A minibinder for a Klebsiella fimbrial-type adhesion domain

The binder covers a largely hydrophobic groove between two strands of a fimbrial-type adhesion domain-containing protein from Klebsiella. One strand of the 76-residue binder lies in the groove and hydrogen-bonds to both edges, while its helices rest on the adjoining surface. None of these binders has been made or tested, and all structures and binding outcomes are predictions.

Target sequence: MRIIASPAIITLFTAISSSLPTYAADVTLYINGDIVASSCTVENNGMYNIDLGHNIPSRRLNAANSYSTWTEFYVTLSHCPVGTSRVTAHFTGPLDGTNPNLYANVSSPDSSRNVAIELQRITGSVNAGSGKSIAVDVDNNRQAIFDMRARIFSVTGGATAGHISAMVVMNFTYN

Starting binder, the initial lead: MELDLEQVLAFIFFEDENSILIILSAGKKVKPKKEFTEKDFEKAFKIIEKYKKSNPKNKDFFDLMLKALEKIRKKQ

Co-folded model of the target and the binder:
Amino acid sequence: MRIIASPAIITLFTAISSSLPTYAADVTLYINGDIVASSCTVENNGMYNIDLGHNIPSRRLNAANSYSTWTEFYVTLSHCPVGTSRVTAHFTGPLDGTNPNLYANVSSPDSSRNVAIELQRITGSVNAGSGKSIAVDVDNNRQAIFDMRARIFSVTGGATAGHISAMVVMNFTYN
Amino acid sequence: MELDLEQVLAFIFFEDENSILIILSAGKKVKPKKEFTEKDFEKAFKIIEKYKKSNPKNKDFFDLMLKALEKIRKKQ
Repeated sequence: MRIIASPAIITLFTAISSSLPTYAADVTLYINGDIVASSCTVENNGMYNIDLGHNIPSRRLNAANSYSTWTEFYVTLSHCPVGTSRVTAHFTGPLDGTNPNLYANVSSPDSSRNVAIELQRITGSVNAGSGKSIAVDVDNNRQAIFDMRARIFSVTGGATAGHISAMVVMNFTYN
Repeated sequence: MELDLEQVLAFIFFEDENSILIILSAGKKVKPKKEFTEKDFEKAFKIIEKYKKSNPKNKDFFDLMLKALEKIRKKQ
């Protein structure tokens, strides 16, 4: 699924290209020009630990369709090449069993029950559930910044005490 | 230290330069385990299989994780 810089000599339109592989699946094409990288650099070592808050009282999650307060965070890609103007994030993760727009709480057998995690882009309040895509423009600092927020959501109510954890993967494509 | 699902997924995505793993939790901070022994791989496969069995709606996600983990194991 992911594309990494080019390795082999590939001929297109009668051109000759060559490269040395640096990582898997690199493709180098030479047709009277250069292959330019289109990808941005993923910040934060590719991992974000987001604390959903210090106050997750079960009473707040007792009614059906109840929820915690929002936690805001920002996912930043940097050093976007000059030829890259737009970055699309593709979201995936384990789904909640009752609402596929929510992420499952899948941390352990001691996990809180009857809870899920809602993820949105702040701008436009856009749902970022599994299978969704969100695009942002590269800014003047050659960064792409995804303004995100997450909350604990109880579709059925009756949330139980326990561990809360969800996992979301963002994969990026570039234009 | 005992592996959990979060650490297994963090390990899988540590090697992926075009992805970000987001852990959304209540106060828990996951530290990735960057190196897996063969016993760690055996435990990790069992952990994913356990979650797959108990989460049939998410079977496809866990199948992808099993494939990714096997691919990484073969590189070592």

1. Here's the takeaway for L9F+L21P: predicted binding improves greatly. On the first helix, L9 touches target M167, whereas F9 also reaches V168 and V169. On the binder strand, proline lacks an amide hydrogen and gives up the backbone bond to target G46, but keeps the one to Y48 and rests against M47. Broader packing or a stiffer strand could explain the gain, though this candidate cannot separate them. Both edits carry forward.

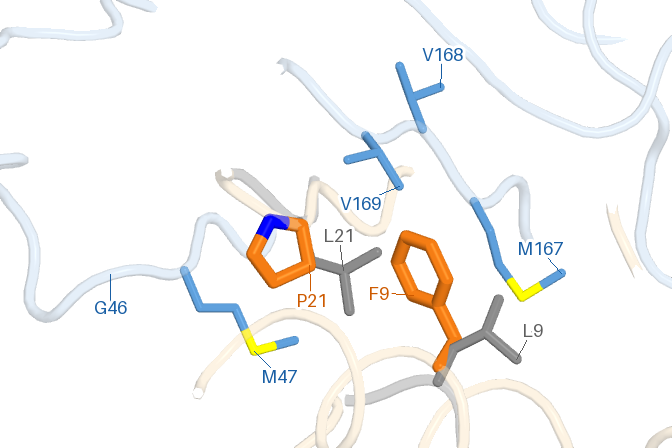
L21P and L9F beside target G46, M47 and M167 to V169, with old side chains gray, new ones orange and target residues blue. In every panel, a dashed line is a polar contact in that particular model; the discussion ignores those that don't recur across predictions.

2. Modeling suggests that, with A26V, the binder gains affinity. At the end of the binder strand, alanine offers only backbone pairing with target I164. Valine keeps that pairing and adds side-chain contact with the same residue, probably burying more nonpolar surface. This candidate becomes the current lead.

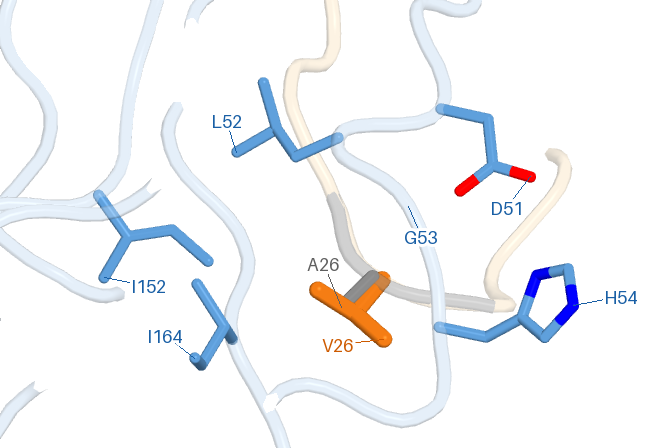
A26V among target L52, G53, I152 and I164.

3. The complex bearing F14V+L24F is predicted to be about as tight as with the current lead. Binder position 14, on the first helix, trades target N45 and G46 for M47. In the groove, F24 keeps leucine's contacts, including target I50, L52 and F73, and extends to L119, A150 and A166. The pocket seems to accept a ring, although the two edits could offset each other. Neither is kept.

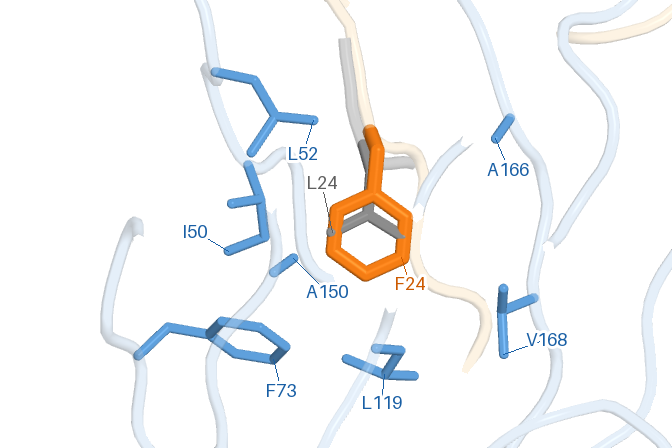
L24F among target I50, L52, F73, L119, A150, A166 and V168.

4. Introduced into the current lead, A10L produces a large loss in predicted binding. A10, on the first helix, sits against target M47. With leucine there, the binder cannot be placed reliably, so its new contacts are unknown. The space plausibly fits only a small side chain, and alanine stays.

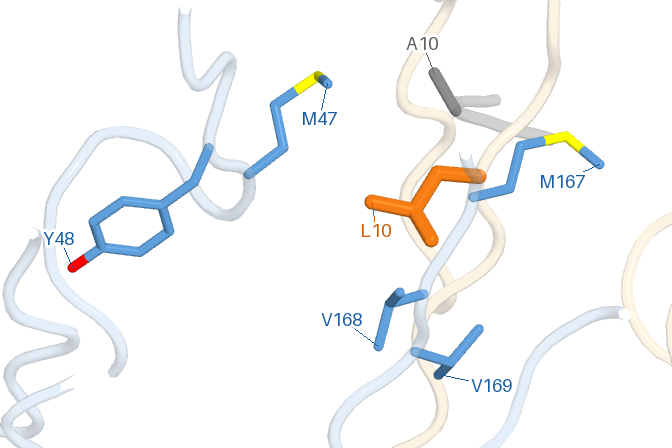
A10L, laid onto the earlier design's pose, near target M47, Y48 and M167 to V169.

5. The takeaway for K71P is that predicted binding holds steady. Neither lysine nor proline makes lasting contact with the target from this position on the third helix, which may explain the indifference. The edit is not adopted.

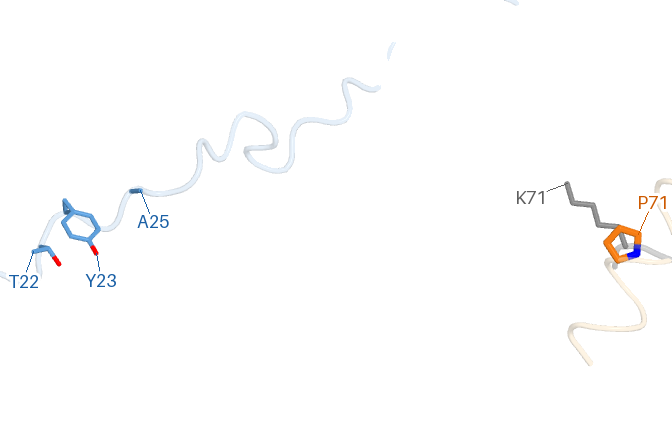
K71P shown with target T22, Y23 and A25.

6. Modeling suggests that the binder retains its affinity upon V26H. Histidine still touches target I164, but replaces valine's backbone pairing there with a hydrogen bond to the backbone of G53. Nearby, binder L24 loses target F73 and I117. Covering I164, as both side chains do, may be what counts here. The current lead keeps valine.

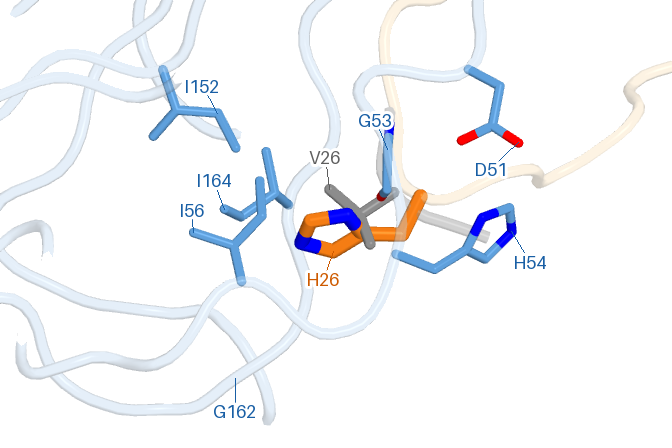
V26H among target G53, I56, I152 and I164.

7. The complex bearing S25D+F61L is expected to be far looser than with the current lead. On the binder strand, D25 preserves serine's backbone bonds to target I50 and L52 and its contact with S165. On the third helix, L61 keeps target G93 and P94 but loses T92. These modest changes hardly explain so large a drop, though partly burying a charge or removing a ring could contribute. Both edits are dropped.

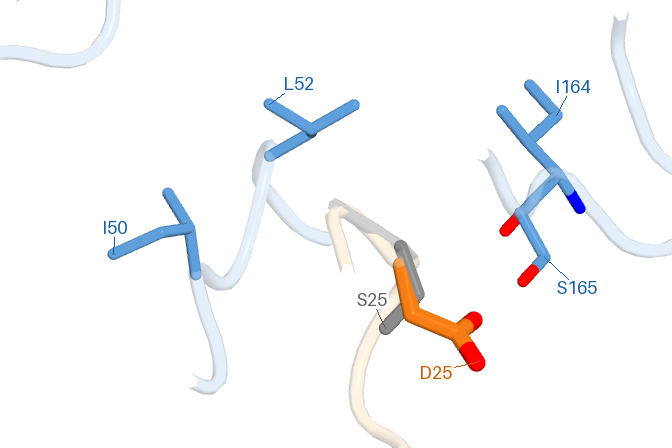
S25D beside target I50, L52, I164 and S165.

8. Added to the current lead, F14G+I20L+F62Y+A68K produces a gain in computed binding. On the binder strand, L20 retains isoleucine's contacts with target V42, M47, Y48 and F172, and adds packing against V75 and M170. G14 gives up target N45 and only grazes G46. On the third helix, Y62 brushes target P94 and M167 where phenylalanine has no stable contact, and position 68 stays off the interface. Better filling of the groove is a plausible cause, but no edit is isolated. All four carry forward.

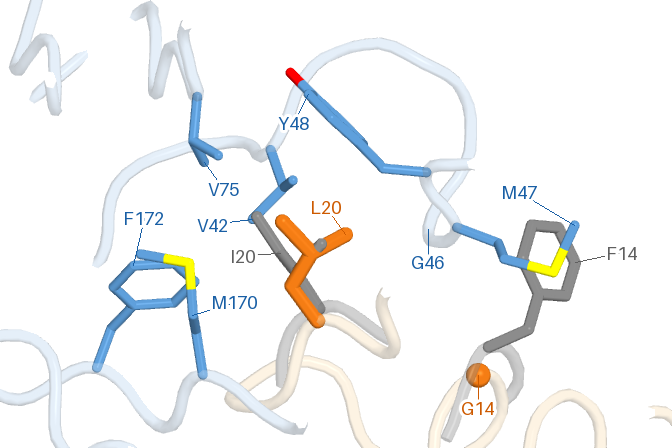
I20L and F14G with target V42, G46, M47, Y48, V75, M170 and F172.

9. For G14H, the takeaway is that modeled binding stays level. Where glycine only skims target G46, histidine lies against it and hydrogen-bonds to the backbone of N45. Binder N18, however, loses its backbone pairing with target F172, so gains and losses may cancel. Glycine remains.

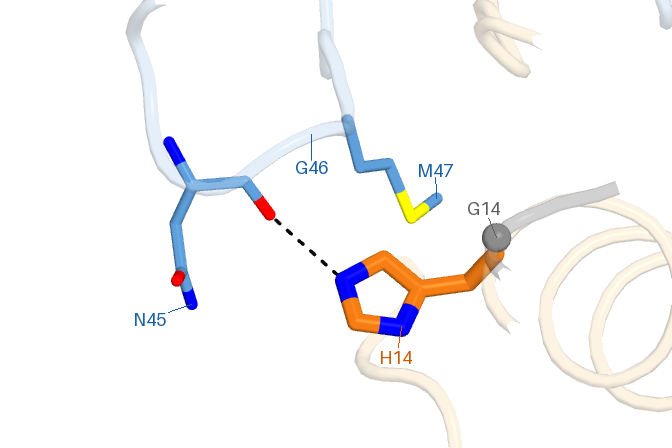
G14H beside target N45, G46 and M47.

10. Modeling suggests that the reversion F9L leaves affinity about the same. Leucine holds target M167 and V169 while losing V168. The ring thus appears dispensable, which hints that L21P matters more in the first candidate, although the surrounding sequence now differs. The current lead keeps F9.

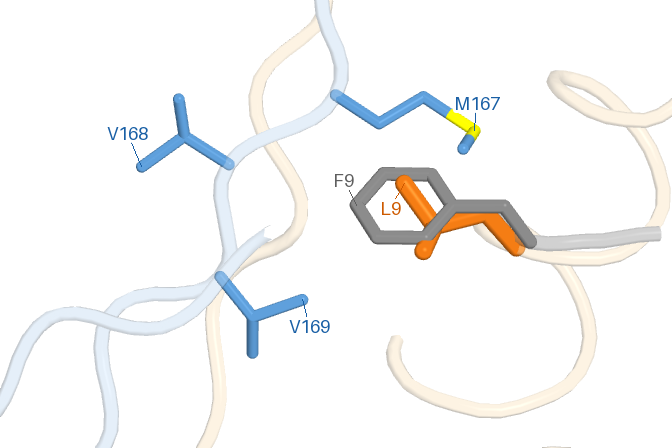
F9L beside target M167, V168 and V169.

11. With E6A+S25T+P32K+F61K, the complex is predicted to be much looser than with the current lead. On the first helix, A6 loses glutamate's hydrogen bond to target S165 and its contact with V106. T25 keeps the strand pairing but no longer touches target S165. The binder's loop residue K32 leaves target M47, and K61 abandons target T92, G93, P94 and V169. Lysine probably suits these largely nonpolar patches poorly, but the loss cannot be assigned to one edit. None is retained.

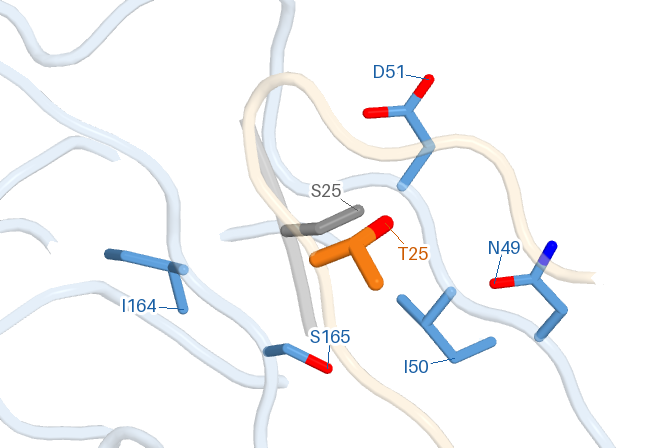
S25T among target N49, I50, D51, I164 and S165.

12. Placed in the current lead, F9W produces no net change in predicted binding. Tryptophan covers target M167, V168 and V169, just as phenylalanine does. This patch seems satisfied by any of the sizable hydrophobic residues tried, and F9 stays.

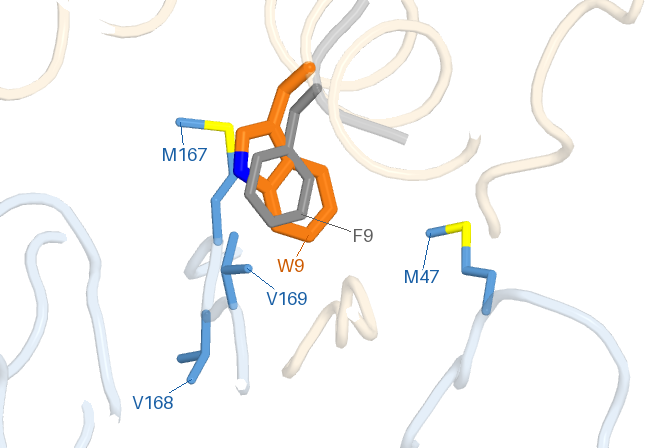
F9W with target M47, M167, V168 and V169.

13. Here's the takeaway for P21M+I22A+P32M+N58L: predicted binding deteriorates sharply. A22 keeps its backbone bond but loses isoleucine's packing against target Y48, V168 and M170. M21 regains the backbone bond to target G46, and both new methionines touch target M47 as the prolines do. In a binder loop, L58 stays against target P94 and L95 but cannot make asparagine's hydrogen bond to the L95 backbone. A cavity in the groove is a reasonable suspect, though any of the edits may contribute. All are discarded.

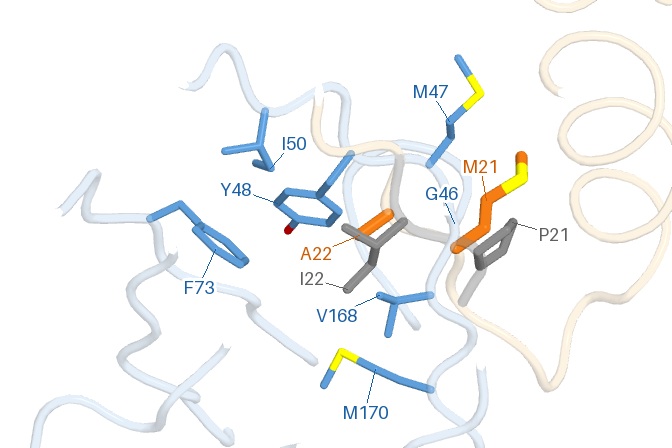
I22A and P21M with target G46, M47, Y48, V168 and M170.

14. Modeling suggests that, with L20F+N58K, the binder loses affinity. F20 picks up target G46 but loses M47, Y48 and V75, perhaps because the rigid ring fits less well than leucine. K58 keeps target P94 and reaches A104, at the cost of the contact and hydrogen bond with L95. Either edit could be responsible, and the current lead stands.

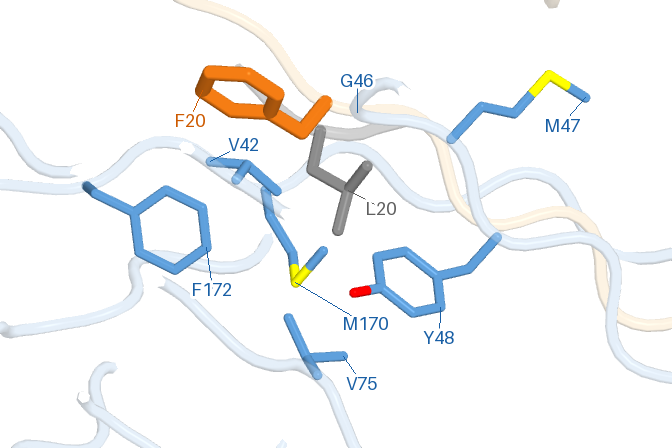
L20F among target V42, G46, M47, Y48, V75, M170 and F172.

15. The complex bearing P21E+K28T is computed to be far looser than with the current lead. E21 restores the backbone bond to target G46 and still touches M47, but binder N18, L20 and I22 lose interactions with target F172, M47 and V168, respectively. In the following loop, T28 swaps faint contact with target H163 and S165 for faint contact with N49. Proline may help seat the strand, although its removal is not tested alone. Neither edit is kept.

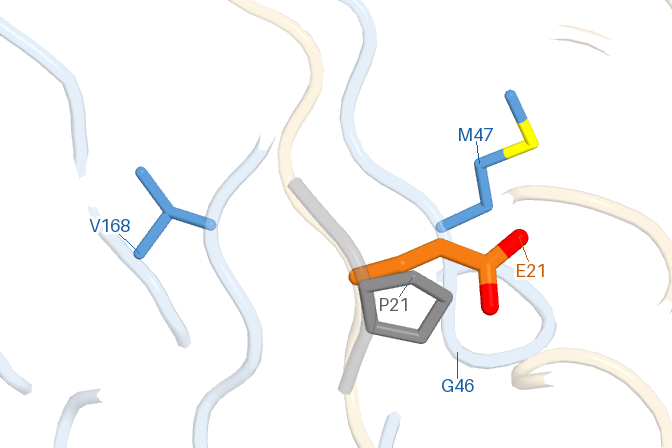
P21E with target G46, M47 and V168.

The best design overall is candidate 8, which carries L9F+F14G+I20L+L21P+A26V+F62Y+A68K. It has a confidently modeled interface and is predicted to bind far better than the start.

Final binder: MELDLEQVFAFIFGEDENSLPIILSVGKKVKPKKEFTEKDFEKAFKIIEKYKKSNPKNKDFYDLMLKKLEKIRKKQ

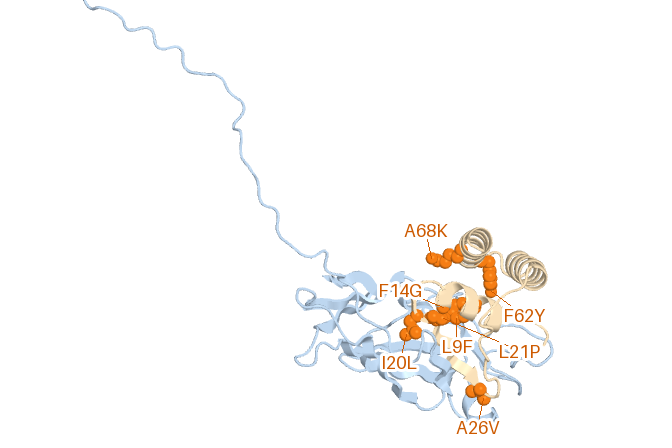
The whole final complex, with the target pale blue, the binder pale orange and side chains that differ from the start as orange spheres.

The predictions favor a binder strand that pairs with both edges of the groove and fills it with hydrophobic side chains at binder positions 20, 22 and 24. Leucine, isoleucine and leucine serve there in the best design. The clearest single lesson is at position 26, where a side chain large enough to reach target I164, valine or histidine, is preferred to alanine. Proline at 21 also appears favorable, though the evidence comes from combined edits.

Outside the groove, the predictions favor a small residue at binder position 10, against target M47, and leucine or an aromatic at 9, over target M167 and V169. The best design also keeps binder F61 over target T92 to P94, with binder E6 and N58 hydrogen-bonding to target S165 and L95. Binder positions 14 and 71 look tolerant, and extra contacts alone do not ensure a predicted gain.

The clearest edit to avoid is A10L. On the weaker evidence of combined edits, the predictions also discourage shrinking I22, placing a ring at 20, putting acidic residues at 21 or 25, and replacing P32, N58 or F61.